The surface this nanobody covers on Host attachment protein, from Alphaproteobacteria, combines a stretch of strand with neighbouring helix and loop residues. It offers both backbone groups for hydrogen bonding and nonpolar side chains for close contact. Every structure and binding outcome described here is computed rather than measured.

The target sequence is: MPKSITTWILVADGARARLFVNDGVGKGIKPALEQEFIGTNLPSREIASDRPGRSFDSGGEGRHAMEPPTDPQRYGKQLFARTIAGVLEDARKKNAFERLVIVAPPRALGDLRSEFGTELTGMVTAELNKDLTKVPTRDLPDHLGQVMAV

The starting nanobody, numbered sequentially rather than by an antibody scheme, is: QVQLVESGGGSVQAGGSLRLSCAASGQLSSDYNLGWFRQAPGKEREGVAALMRSWGKGYYADSVKGRFTVSLDNAKNTVYLQMNSLKPEDTALYYCAATTSGDGWFMGDKAYSYWGQGTQVTVSA

The two are predicted to dock like this:
Amino acid sequence: MPKSITTWILVADGARARLFVNDGVGKGIKPALEQEFIGTNLPSREIASDRPGRSFDSGGEGRHAMEPPTDPQRYGKQLFARTIAGVLEDARKKNAFERLVIVAPPRALGDLRSEFGTELTGMVTAELNKDLTKVPTRDLPDHLGQVMAV
Amino acid sequence: QVQLVESGGGSVQAGGSLRLSCAASGQLSSDYNLGWFRQAPGKEREGVAALMRSWGKGYYADSVKGRFTVSLDNAKNTVYLQMNSLKPEDTALYYCAATTSGDGWFMGDKAYSYWGQGTQVTVSA
């Protein structure tokens, strides 16, 4: 029998994410992990006040912090994307999937692309520019037919 | 809106090389993803290579990995497909394609909105 290909599907926006797995054509999807990921949407004032004034990194690398964005909620969404990229990279290192499908609205998708390393990017085979984070799991396969055979 | 015109096809012996060009008559913004597809007689059109500019990476069909390279010259609005170590099985009509949407399989023709007319590549044994 031909070997099944394991595909992970990320369904995310800037504030929440779910990960699913498909183990081959016609096998449907199921949660890849037990948990959903929820970002923090702090008030703009609180986010700005919690950041240390980072105008210069005195460490050995010569790197320095950028000024905070004018939209701290936007920065928080970028940090959320970084967290998701870290989860996916850890799973990649453990050989949890062979292919990756990304489902997210345009800005969140852009944030994810910015955080993915070379190996993780190489696993991506399809994308869908939609926010499906509120679609029940049982209805997701109808939407995923645009980007994969489930 | 963009219009695509392919060139650089022709006949070559197995083991040879060709470079296909695809000139775009509109502006190719950073939002455009670009693809090369091919159709051999009696076969369905298949994806060969994709330059997913949104991901900053080229993607390739397994049958051409290591032999073909897709690239873009922004200044000339021209997409290239460098084809090395050509085989008779690479004989096909080659199409350039573009889309502003990233939706779909990167190597799936339904993900692409704009298409060229095709250029013939013939590889003799």

From the binder's CDR2, S54, W55, K57 and Y59 meet the region around target helix residues R113 and T121. From CDR3, D103, G104 and F106 follow the target chain from V124 to N129. This design is the first running best, and each candidate makes one substitution in the running best of the moment.

The first candidate, F106M, is predicted to bind far worse than the running best. The binder's phenylalanine lies against target V124, T125, A126 and E127, while its backbone hydrogen-bonds to that of T125. With methionine, no reliable binding arrangement emerges. A flexible chain apparently cannot replace the flat ring, although both are hydrophobic.

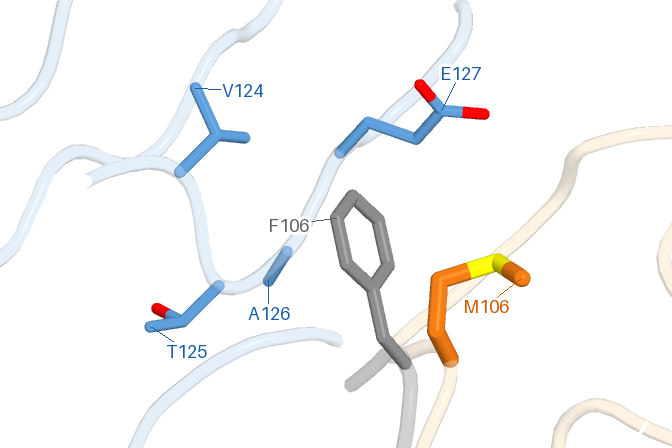
F106M is overlaid on the earlier pose beside target V124 to E127, with the old side chain gray, the new one orange and target residues blue. Only one of the repeated predictions is pictured each time, with dashes for its possible hydrogen bonds; the text follows the consensus of the predictions, so the two can differ.

In the G104Q variant, predicted recognition of the target is poorer. Glutamine keeps the glycine's backbone hydrogen bond to target E127, but neighbouring binder residue D103 loses a hydrogen bond to target N129. Making room for a side chain may shift the loop enough to disturb the adjacent contact.

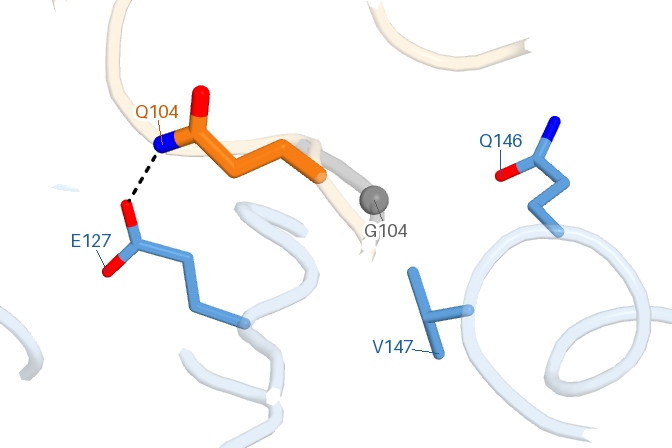
G104Q is shown with target E127, Q146 and V147.

With F106L, modelled binding is greatly diminished. Leucine yields no dependable complex to compare with the ring's contacts along target V124 to E127. Its shorter, branched side chain probably covers this stretch less well.

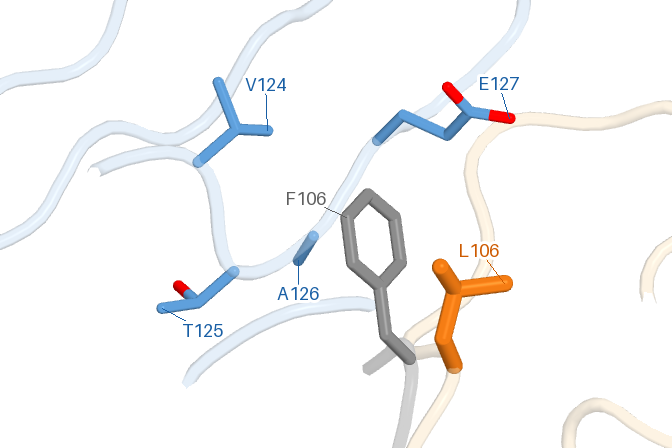
F106L is overlaid on the earlier pose beside target V124 to E127.

Relative to the running best, G104E is expected to bind far worse. Glycine pairs with the backbone of target E127, whereas the glutamate variant cannot be placed with confidence. Added bulk may be compounded here by repulsion between the new carboxylate and that of E127.

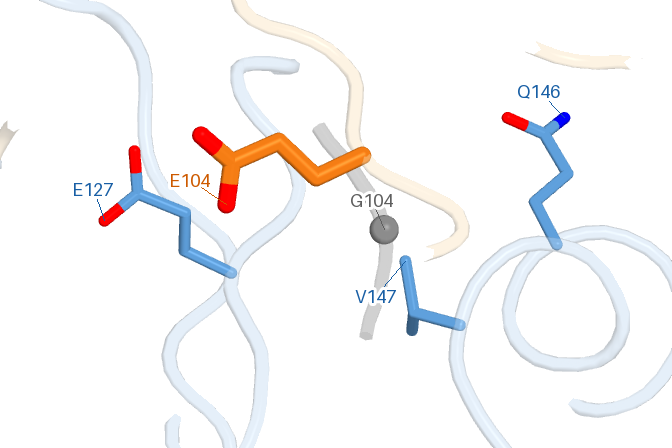
G104E is shown with target E127, Q146 and V147.

In the G104F variant, computed recognition is much poorer. The backbone pairing with target E127 gives way to an uncertain placement of the binder. Since amide, acidic and aromatic side chains all fare worse than glycine, the likely common cause is limited room or a loop shape that needs glycine's flexibility.

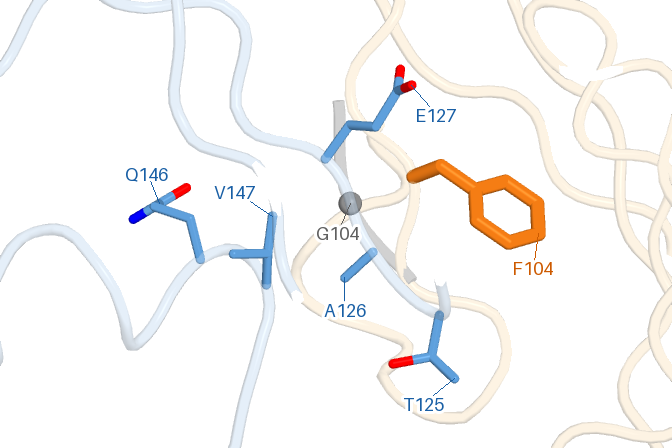
G104F is shown with target T125 to E127, Q146 and V147.

The substitution F106Y sharply reduces predicted binding. Tyrosine retains the ring that meets target V124 to E127 and adds only a hydroxyl, yet no well-defined complex results. That polar tip may lack space or a hydrogen-bonding partner.

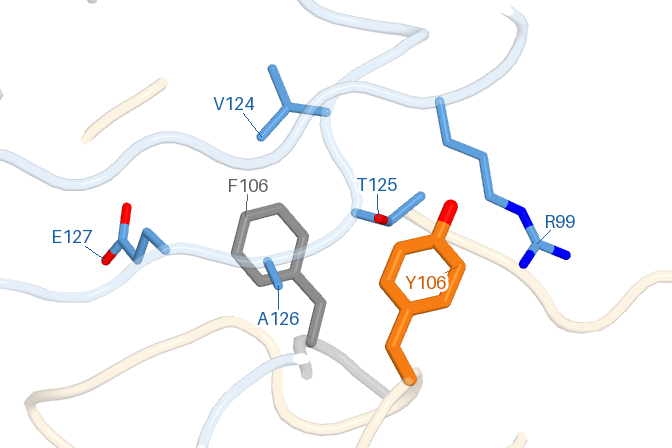
F106Y is overlaid on the earlier pose beside target R99 and V124 to E127.

Against the running best, Y59N is predicted to bind far worse. The binder's tyrosine hydrogen-bonds to the backbone of target T121, and with asparagine the binder has no trustworthy position. Asparagine can also form hydrogen bonds, but it is probably too short to span the same gap.

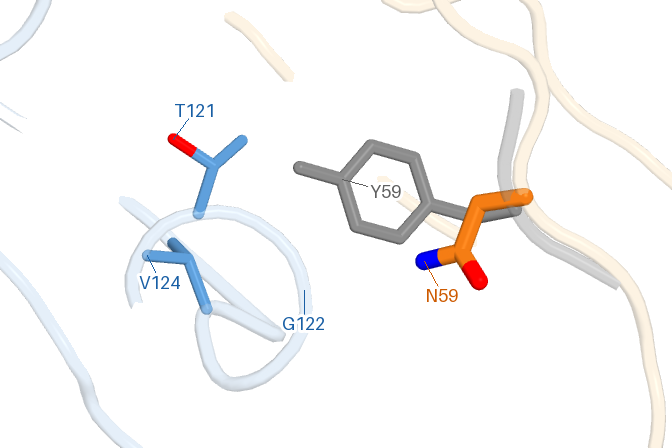
Y59N is overlaid on the earlier pose beside target T121, G122 and V124.

In the W105R variant, predicted recognition is far better. The tryptophan in CDR3 only grazes target T125, A126, Q146 and V147, whereas arginine settles against A126 and V147. Both partners are nonpolar, which suggests that the gain comes from the fit of arginine's flexible hydrocarbon stem more than from its charge. W105R is carried forward in the new running best.

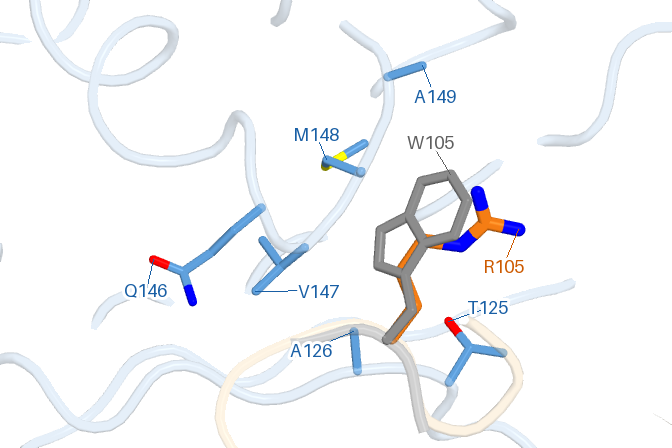
W105R is shown with target T125, A126 and Q146 to A149.

With F106V added to that design, modelled binding falls steeply. Valine keeps the backbone hydrogen bond and contact with target T125 but no longer reaches V124, A126 or E127. Binder M52 now meets those residues, apparently without making up for the missing ring.

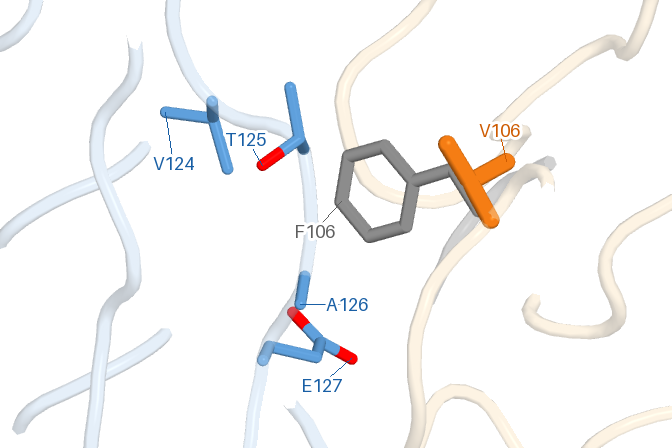
F106V is shown with target V124 to E127.

Relative to the running best, W55N is expected to bind far worse. This CDR2 tryptophan nestles among target I102, R113, F116, T121 and V124 and hydrogen-bonds to E127. The asparagine variant has no convincing bound arrangement, plausibly because a small polar amide cannot fill the largely nonpolar space that the indole ring occupies.

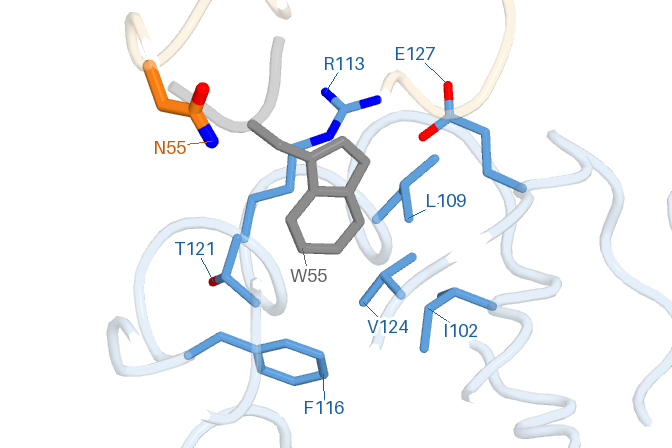
W55N is overlaid on the earlier pose among target I102, L109, R113, F116, T121, V124 and E127.

In the Y59R variant, computed recognition is poorer. In the running best, the tyrosine rests against target T121 and G122 and hydrogen-bonds to the T121 backbone. Arginine trades these contacts for a hydrogen bond to the G122 backbone, while binder R105 gains a backbone bond to target Q146. The new bonds seem not to repay the loss of the ring's fit.

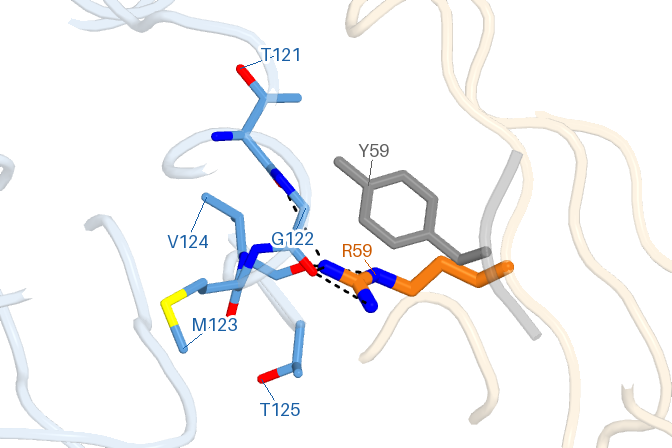
Y59R is shown with target T121 to T125.

When F106L returns, now alongside R105, predicted binding is again greatly diminished. The ring's contacts with target V124 to E127 give way to an unresolved complex, so the improved neighbour does not appear to relax the requirement at binder position 106.

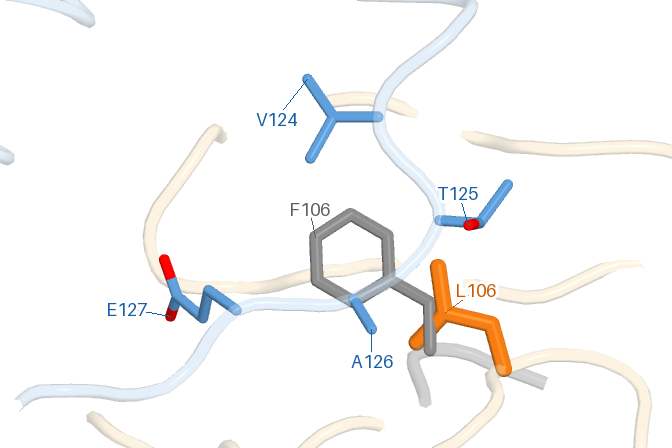
F106L is shown with target V124 to E127.

Compared with the running best, F106K is predicted to bind far worse. Lysine puts a flexible, charged chain where the ring meets target V124 to E127, and no reliable placement follows. Any attraction to E127 is presumably outweighed by poorer coverage of nonpolar V124 and A126.

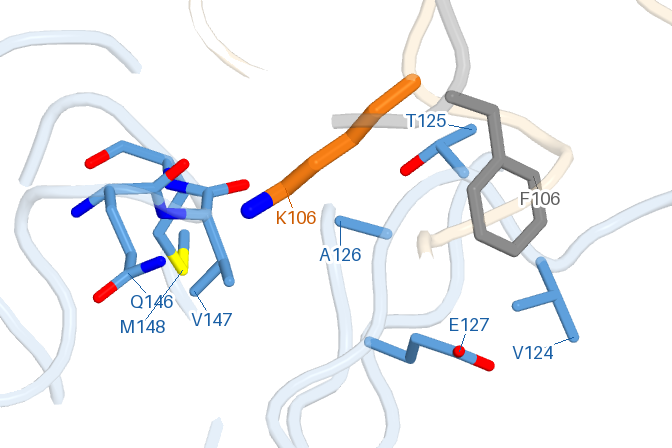
F106K is overlaid on the earlier pose beside target V124 to E127 and Q146 to M148.

In the G102D variant, modelled recognition is much poorer. The binder's glycine only brushes target E127, so lost contact hardly explains why the complex becomes uncertain. Aspartate may repel E127, or it may alter the shape of CDR3.

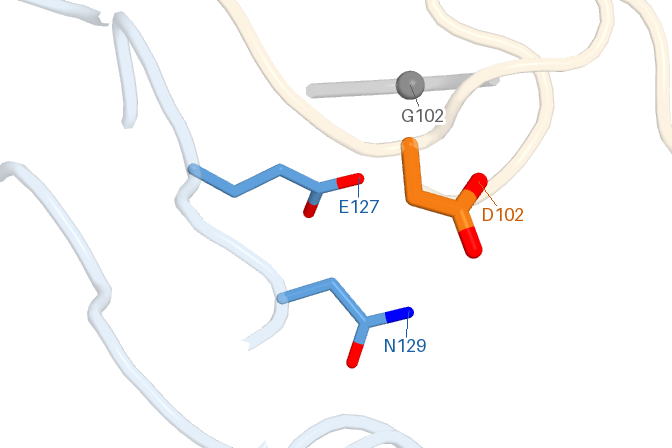
G102D is shown with target E127 and N129.

With R105M, predicted binding is enhanced. Arginine lies against target A126 and V147; methionine gives up A126, keeps V147 and forms a backbone-to-backbone hydrogen bond with Q146. That bond also appears with arginine in the Y59R candidate, so it is not unique to methionine. A slender, uncharged chain may simply suit V147 better while letting the backbones meet. R105M is carried forward.

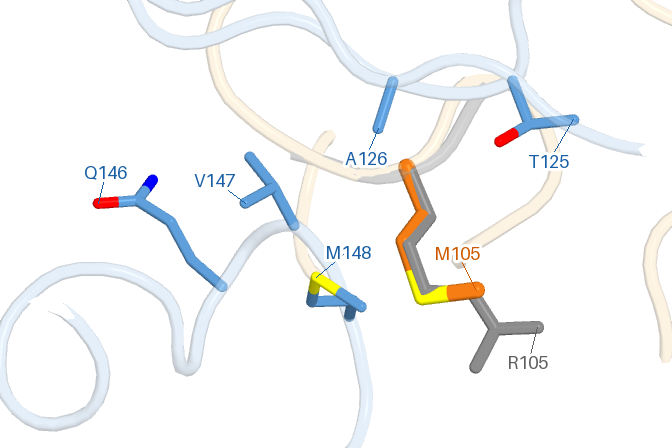
R105M is shown with target T125, A126 and Q146 to M148.

The best design overall differs from the start only by W105M, reached by way of arginine. It has a confidently modelled interface and is predicted to bind far better than the starting nanobody.

Its sequence is: QVQLVESGGGSVQAGGSLRLSCAASGQLSSDYNLGWFRQAPGKEREGVAALMRSWGKGYYADSVKGRFTVSLDNAKNTVYLQMNSLKPEDTALYYCAATTSGDGMFMGDKAYSYWGQGTQVTVSA

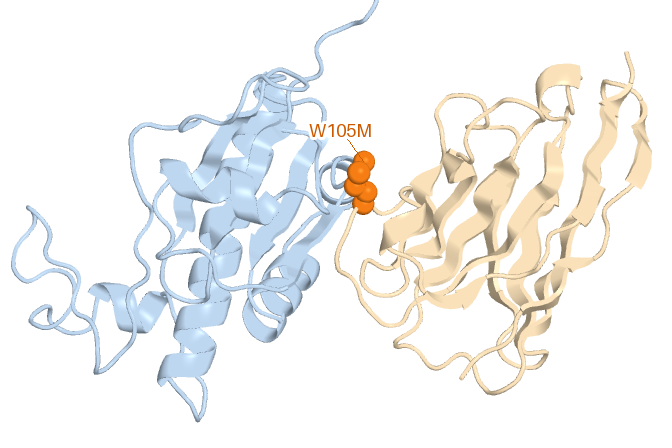
The final complex is shown with the target pale blue, the binder pale orange and the side chain introduced by W105M as orange spheres.

The predictions favor a binder that combines backbone hydrogen bonds with well-fitted aromatic rings. In CDR3, D103, G104 and F106 bond to the backbone of target N129, E127 and T125, respectively. Binder position 106 prefers phenylalanine to every replacement tried, even tyrosine. Position 105 does best with a flexible, nonpolar chain against target V147, with methionine ahead of arginine and tryptophan well behind. In CDR2, the predictions favor W55 in the largely nonpolar site around target I102, F116 and V124, and Y59 reaching the backbone of target T121.

The changes to avoid, by the same predictions, are trading these rings for smaller or more polar side chains and replacing the glycines at binder positions 102 and 104, where acidic residues near target E127 and a bulky ring at 104 are especially costly.